# Antibody Fv design against SR1 protein

The target was SR1 protein, a small chain rich in lysine and arginine. The sequence used may be a single domain of it.

Target sequence: MLTIKCADCKTKIMKYKKIGRGKVLRCYRDRITRLYDYKVEGDELKCGNCGNVIGDIEKKQVDMNQHSFTYSGHKEKK

The binding site combined strands and loops from two stretches of the target. The first supplied R29, the run from I32 to Y38, and V40, while the second ran from I57 to V62.

Starting Fv: VH: EVQLLESGPGLVKPSQTLSLTCTVSGGSVSDLRYLRSWIRQHPGKGLEWIGYILSSFLEIYNPSLKSRVAMSVDTSKNQFSLTLSSVTAADTAVYYCARVKAPYEIFEIWGQGTLVTVSS VL: DIQMTQSPSSLSASVGDRVTIACRASQSIDDDLNWYQQKPGKAPKLLIYAADNLASGVPSRFSGSGSGTDFTLTISSVRPEDFATYFCQQYEEQPTTFGQGTKVDIK

The two are predicted to dock like this:
């Protein structure tokens, strides 16, 4: 389980169940387990505190903006 | 003033599907600032969270209920709904709909609650 | 799942008494805890969020404290309108879970 934070202001955005040890390129919508300080405008998921664009919302996933977020926690084993 | 009102049958037979609707007035069910939730309160027990829905973006369910539960939003009627399949007597509870505000997961506006009894 | 255990299950108090209600989490939840008041036949109402922040419109006689696993709701001087059931809620980890409630009755 990862906690995703805004890279600009360090505000918590969401918790995500990352399976596998790779980069967080996408967050599948059915593995997002918690929302924190978020904002949705059009197809963009943004930090609710500062407006930094965290990723683009697609049909089944959020395509993550790789420099916009940091994370902590543990990636789940396959 | 935003208000929530639950509606649906008060009595459901075992093995059937429980269906409830929450009607939103004074606001929009499509307001993405807010999660929409169902919570139930069992007789003589505390509250149990059922799930969240955020418009068409996100549905998050309590893992204990995930195999039996679905939620949906009807923007044309300004409503959101709950279905719970294969009910038993253990599903007897007062069901509340609620508006939830992140980041503190505050259940800030609740409906009046509706008692659903599962009995033969 | 994180279990929330409240104590006591019920208590009796006189108007003007100091009332203290405890909530214990089965694992650390930092300060991710809210308190609610519920009167008979009514939905719960928020009192405290994030362990110690008073919700808008809630009287200052209510306060919250704690972090980690042990949390306390305090009513400094109980009034007649405070006789109700009180619930804690953790939101650190899904599923969000509630304590079983503490009923505060008039003595």
């Amino acid at each position: 389980m990862l906690t995703i934070k805004c890279a600009d202001c360090k505000t918590k955005i969401m918790k995500y169940k990352k399976i596998g040890r790779g980069k967080v390129l996408r967050c599948y919508r059915d593995r997002i387990t918690r929302l924190y300080d978020y904002k949705v405008e059009g197809d963009e998921l943004k930090c609710g505190n500062c407006g930094n664009v965290i990723g683009d919302i697609e049909k089944k996933q959020v395509d993550m903006n790789q420099h916009s977020f940091t994370y902590s926690g543990h990636k789940e084993k396959k | 003033e935003v208000q929530l009102l639950e509606s649906g049958p008060g009595l459901v037979k075992p093995s059937q599907t429980l269906s409830l609707t929450c009607t939103v007035s004074g606001g929009s069910v499509s307001d993405l600032r807010y999660l929409r939730s169902w919570i139930r309160q069992h007789p003589g027990k505390g509250l149990e969270w059922i799930g969240y829905i955020l418009s068409s973006f996100l549905e998050i369910y309590n893992p204990s209920l995930k195999s039996r539960v679905a939620m949906s939003v009807d923007t044309s009627k300004n409503q959101f709904s709950l279905t719970l399949s294969s009910v038993t007597a253990a599903d007897t509870a007062v069901y509340y709909c609620a508006r939830v505000k992140a980041p503190y997961e505050i259940f800030e506006i609740w409906g009046q609650g509706t008692l659903v009894t599962v009995s033969s | 799942d994180i279990q929330m255990t409240q104590s006591p299950s019920s208590l009796s108090a006189s108007v003007g008494d100091r009332v203290t209600i405890a909530c214990r989490a089965s694992q650390s939840i930092d300060d991710d805890l809210n308190w609610y008041q519920q009167k008979p036949g009514k939905a719960p109402k928020l009192l405290i969020y994030a362990a110690d922040n008073l919700a808008s419109g809630v009287p200052s006689r209510f306060s919250g404290s704690g972090s980690g696993t042990d949390f306390t709701l305090t009513i400094s001087s109980v009034r007649p309108e405070d006789f109700a059931t009180y619930f804690c809620q953790q939101y650190e980890e899904q599923p969000t879970t509630f304590g079983q409630g503490t009923k505060v009755d008039i003595k």

All structures and binding outcomes here came from computation, and none was measured. Numbering is sequential along each chain, with no antibody numbering scheme applied. Antibody residues are marked heavy or light, and all others belong to the target. Each mutant was built on the current lead, initially the starting Fv, and compared with it.

Mutant 1. Light Y91E put an acid in place of a CDR-L3 tyrosine whose backbone hydrogen-bonded to target R34. The swap was expected to reduce affinity sharply and was dropped. No reliable binding mode emerged. Glutamate might seem a natural partner for arginine, but the original bond came from the main chain, and the position may not accommodate a charged side chain.

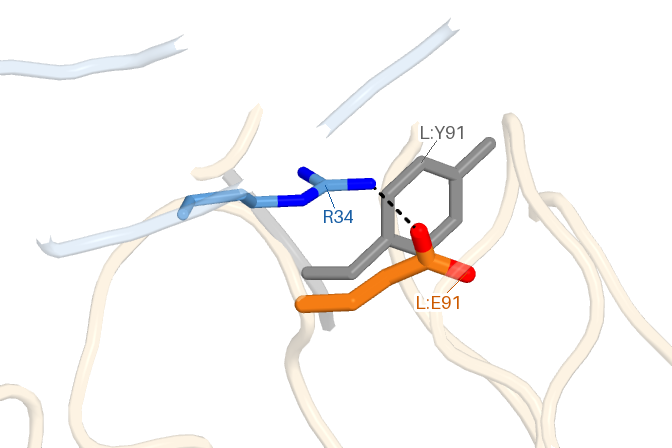
Light Y91E is shown near target R34, with the old side chain in gray, the new one in orange and the target in blue. Only one of the repeated predictions is pictured each time, with dashes for its possible hydrogen bonds; the text follows the consensus of the predictions, so the two can differ.

Mutant 2. Light Y91F removed only the hydroxyl from the same tyrosine, the backbone partner of target R34. This mutant underperformed in silico, though less severely than the glutamate, and was not kept. Its placement on the target was uncertain. The contacts did not explain the loss, since phenylalanine offers the same backbone groups.

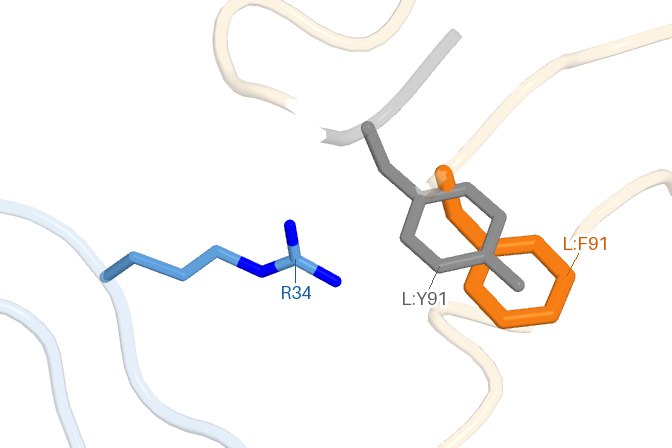
Light Y91F is shown with target R34.

Mutant 3. Heavy F57E replaced a CDR-H2 phenylalanine that lay against target R29, I57 and V62 and hydrogen-bonded to R29 through its backbone. It underperformed the current lead by a wide margin in silico. The complex could not be modelled with confidence. Isoleucine, valine and the aliphatic stem of arginine form a greasy surface, which probably suited the ring much better than a carboxylate.

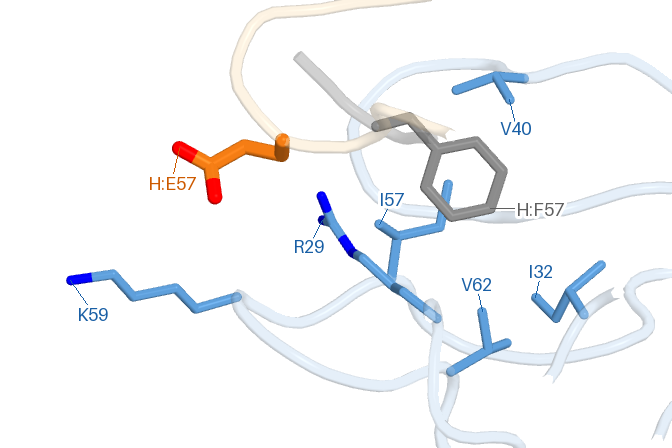
Heavy F57E is shown among target R29, I32, V40, I57, K59 and V62.

Mutant 4. Heavy Y104L + light Y91L turned two tyrosines into leucines. Heavy Y104, in CDR-H3, had no consistent contact with the target, while light Y91 made the backbone bond to R34. A large reduction in affinity was expected, and the pair was discarded. With no trustworthy model of the complex and neither swap tested alone, the loss could not be assigned to either one.

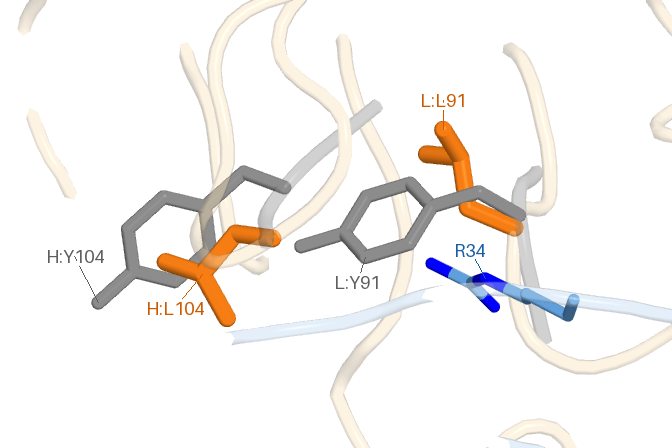
Heavy Y104L + light Y91L is shown with target R34.

Mutant 5. Heavy F57L exchanged the ring resting on target R29, I57 and V62 for a smaller, branched hydrocarbon. In silico, the mutant fell far short of the current lead. It had no well-defined bound position. Hydrophobicity alone was apparently not enough here, and the reach and flat face of phenylalanine may have been needed to cover the patch.

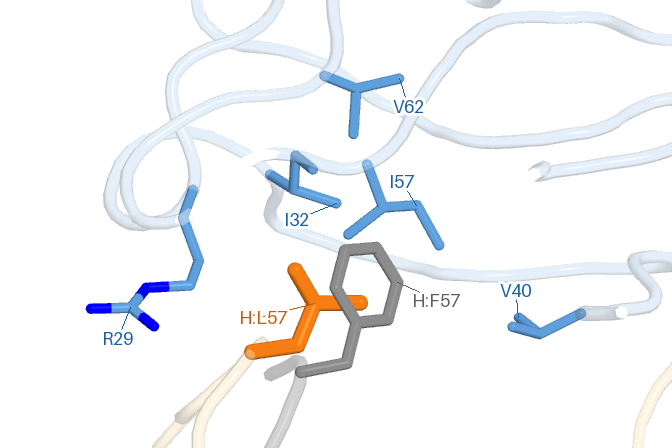
Heavy F57L is shown among target R29, I32, V40, I57 and V62.

Mutant 6. Heavy L58E placed an acid at the next CDR-H2 position, where leucine nestled against target R29, I32 and L35. This swap was expected to reduce affinity greatly and was rejected. No dependable docking was found. A plausible reason is that holding a charge against I32 and L35 would cost more in lost hydration than nearby R29 could repay.

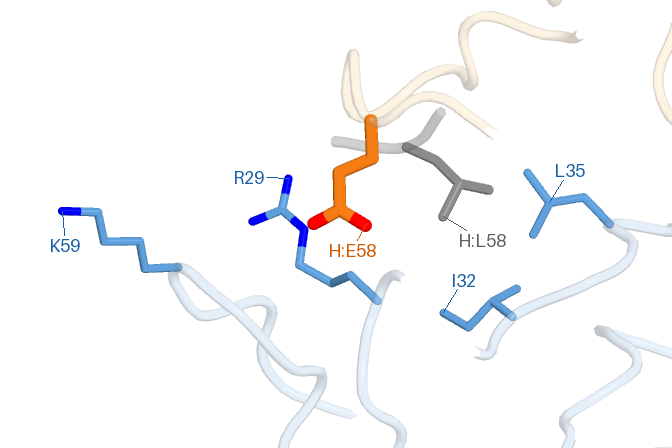
Heavy L58E, overlaid on the earlier design's pose, is shown with target R29, I32, L35 and K59.

Mutant 7. Heavy L54Y + heavy P103S enlarged a CDR-H2 leucine that touched target Y38 and replaced a CDR-H3 proline that sat against Y36 and D37. The combination heavily underperformed in silico and was set aside. Its binding geometry remained unresolved. Tyrosine may have crowded the interface, or serine may have loosened CDR-H3, but the two effects could not be separated.

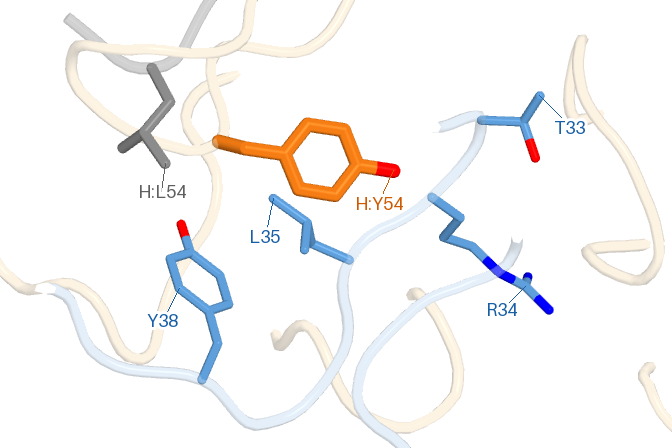
Heavy L54Y is shown with target T33, R34, L35 and Y38.

Mutant 8. Heavy F57Y added a hydroxyl to the ring that contacted target R29, I57 and V62. Expected affinity was much reduced, so phenylalanine stayed. The model gave no credible arrangement of the complex. Taken with the glutamate and leucine results, this suggested a snug nonpolar site with little tolerance for a different shape or a polar tip.

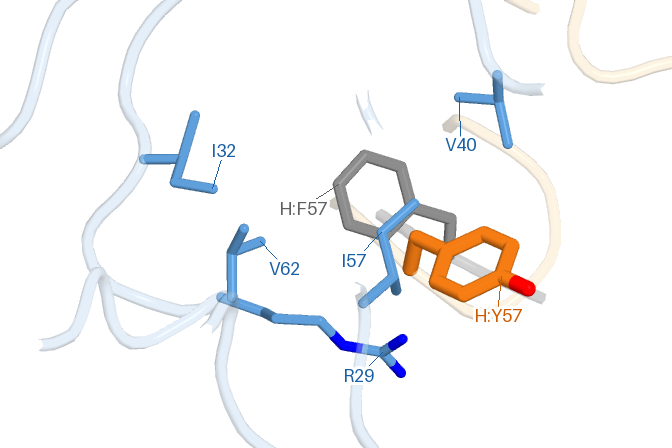
Heavy F57Y is shown among target R29, I32, V40, I57 and V62.

Mutant 9. Heavy P103K + light Q94T changed the proline beside target Y36 and D37 and shortened a CDR-L3 glutamine that hydrogen-bonded to the backbone of T33. The mutant performed about level with the current lead in silico and did not replace it. Heavy K103 lay against D37, formed a salt bridge with it and made a backbone-to-backbone hydrogen bond with Y36. Light T94 preserved the bond to T33, and heavy A102 gained contact with L35. These favorable-looking contacts brought no net benefit, which left open whether the swaps were neutral or offset each other.

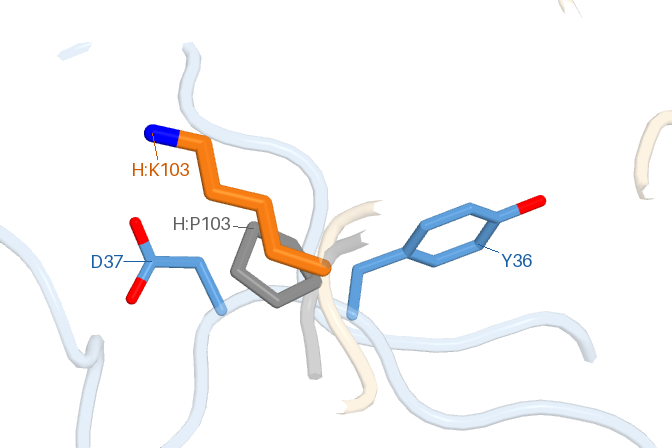
Heavy P103K is shown with target Y36 and D37.

Mutant 10. Heavy L54Y + heavy L58I altered two CDR-H2 leucines, the first touching target Y38 and the second R29, I32 and L35. Together they were expected to reduce affinity substantially, and neither was retained. The bound structure was too uncertain to interpret. Both mutants carrying heavy L54Y had fared badly, which cast suspicion on the bulky tyrosine, although it was never tested alone. The different branching of isoleucine could also have contributed.

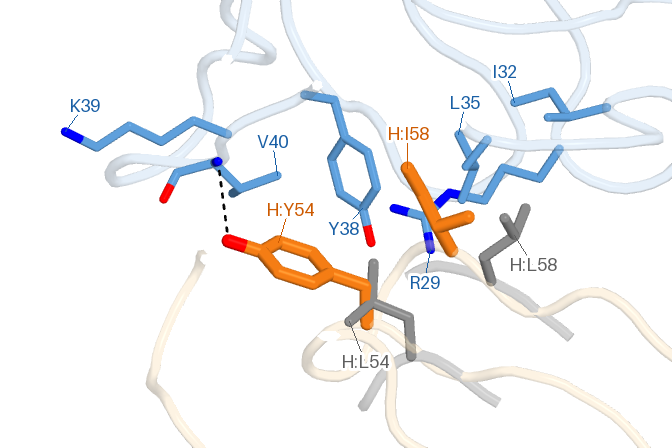
Heavy L54Y + heavy L58I is shown with target R29, I32, L35, Y38, K39 and V40.

Mutant 11. Heavy P103K was made alone, again replacing the proline that rested on target Y36 and D37. It outperformed the starting Fv in silico and became the current lead. The lysine once more contacted D37, formed the salt bridge and bonded backbone to backbone with Y36. Lysine supplies both a positive charge and the backbone NH that proline lacks, which probably explained the gain. By comparison, light Q94T seemed to have cancelled this benefit in mutant 9.

The surrounding interface also shifted. Heavy R33 gained a backbone hydrogen bond to target Y38, heavy F57 reached I32, and heavy A102 traded Y36 for L35. Heavy L54 lost contact with Y38, and light E92 lost its backbone bond to K15.

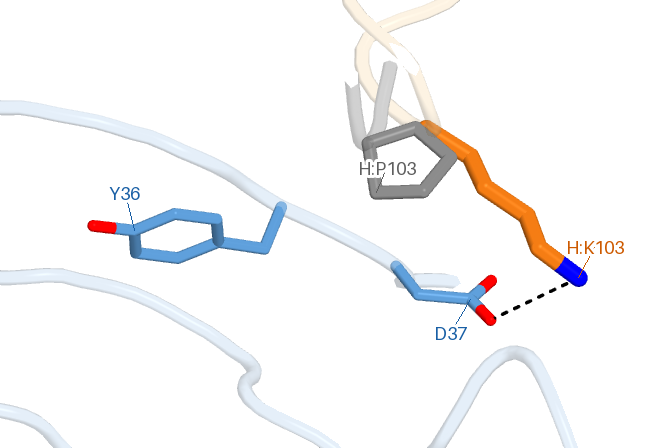
Heavy P103K is shown with target Y36 and D37.

Mutant 12. Heavy S55G + light Q94H removed a CDR-H2 serine side chain with no stable target contact and replaced the glutamine that, in the current lead, leaned on target R34. The pair was expected to enhance affinity, and both swaps were carried forward. Heavy G55 still made no steady contact, and light H94 lay against R34 as the glutamine had. Glycine may have eased the CDR-H2 turn, or the flat histidine ring may have fitted the arginine better. The contacts did not settle this, and neither swap could be credited alone.

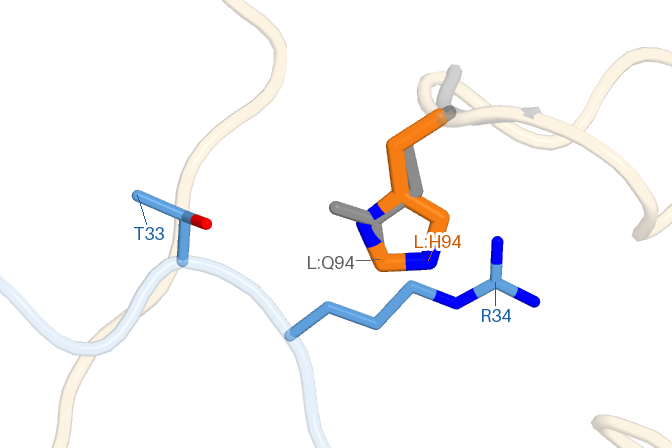
Light Q94H is shown with target T33 and R34.

Mutant 13. Heavy S56T + heavy F57E changed adjacent residues whose backbones both hydrogen-bonded to target R29. By then the phenylalanine also touched R29, I32, I57, Q61 and V62. The mutant underperformed badly in silico and was dropped. No convincing complex was obtained. Heavy F57E had been very damaging alone and could account for the result, so little was learned about the threonine.

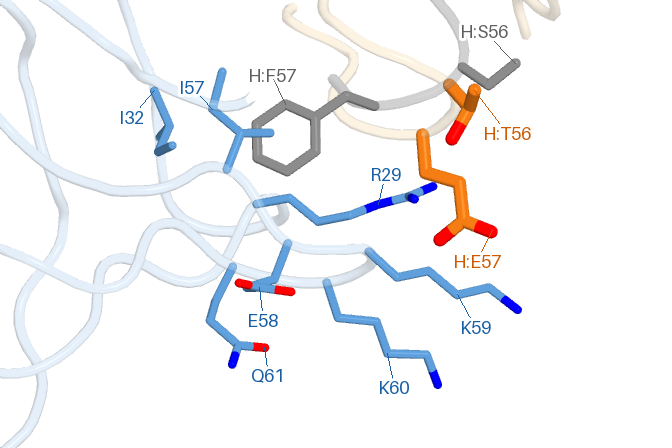
Heavy S56T + heavy F57E, overlaid on the earlier design's pose, is shown with target R29, I32, I57, E58, K59, K60 and Q61.

Mutant 14. Light Y91G stripped the side chain from the tyrosine whose backbone bonded to target R34. Expected affinity was essentially unchanged, and the current lead kept its tyrosine. Glycine maintained the backbone bond. Heavy L58 picked up contact with R29, heavy A102 gained a backbone bond to R34, and heavy E105 settled against R34. Meanwhile, heavy F57 lost Q61 and light E92 lost a backbone bond to R34. The ring thus appeared dispensable in this background, perhaps because neighbors adjusted around R34. Why glycine was tolerated when phenylalanine had not been was unclear, though the two were tested on different leads.

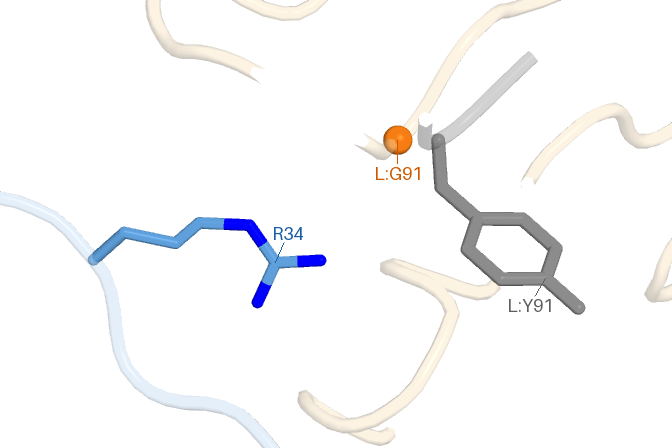
Light Y91G is shown with target R34.

Mutant 15. Heavy R33S shortened a CDR-H1 arginine that only grazed target Y38 in the current lead. The serine version outperformed it in silico and took its place. Heavy S33 made just marginal contact with Y38 and V40, so new contacts did not account for the gain. Removing a long, positively charged side chain near a strongly basic target may have relieved repulsion or crowding.

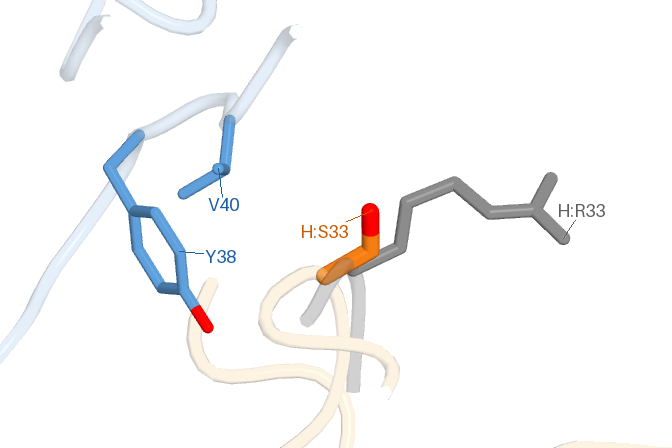
Heavy R33S is shown with target Y38 and V40.

The best design overall was mutant 15, which carried heavy R33S + heavy S55G + heavy P103K + light Q94H. It far outperformed the starting Fv in silico, and its interface was predicted with confidence.

Final Fv: VH: EVQLLESGPGLVKPSQTLSLTCTVSGGSVSDLSYLRSWIRQHPGKGLEWIGYILGSFLEIYNPSLKSRVAMSVDTSKNQFSLTLSSVTAADTAVYYCARVKAKYEIFEIWGQGTLVTVSS VL: DIQMTQSPSSLSASVGDRVTIACRASQSIDDDLNWYQQKPGKAPKLLIYAADNLASGVPSRFSGSGSGTDFTLTISSVRPEDFATYFCQQYEEHPTTFGQGTKVDIK

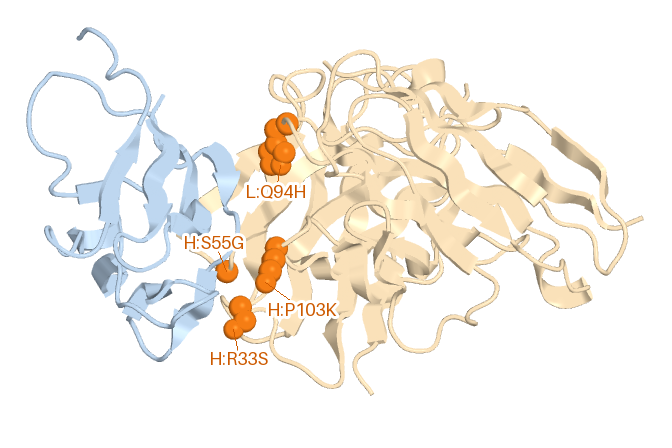
The whole final complex is shown with the target in pale blue, the Fv in pale orange and the side chains that differ from the start as orange spheres.

For this target, the predictions favored a nonpolar CDR-H2 anchor flanked by backbone hydrogen bonds. Heavy F57 covered target R29, I32, I57, K59, Q61 and V62, and no replacement tried matched phenylalanine. Hydrophobic heavy L58 and heavy I60 met I32 and T33, while the backbones of heavy S56 and heavy F57 held R29. In CDR-H1, heavy L32 touched V40 and bonded to Y38 through its backbone, with serine preferred over arginine at heavy 33.

In CDR-H3, the predictions favored matched charges: lysine at heavy 103 for target D37, with its backbone bonded to Y36, and glutamate at heavy 105 for R34. Between them and the CDR-H2 anchor, small heavy A102 fitted against L35 and Y38. Target R34 also took backbone bonds from light Y91 and light E92, and tyrosine or glycine served at light 91. Light H94 lay against R34 too, although it was favored only as a pair with heavy G55.

The predictions argued against acids at heavy 57, heavy 58 and light 91, despite the target's positive charge. They also disfavored the seemingly conservative heavy F57Y, heavy F57L and light Y91F, and, less certainly, heavy L54Y and light Q94T.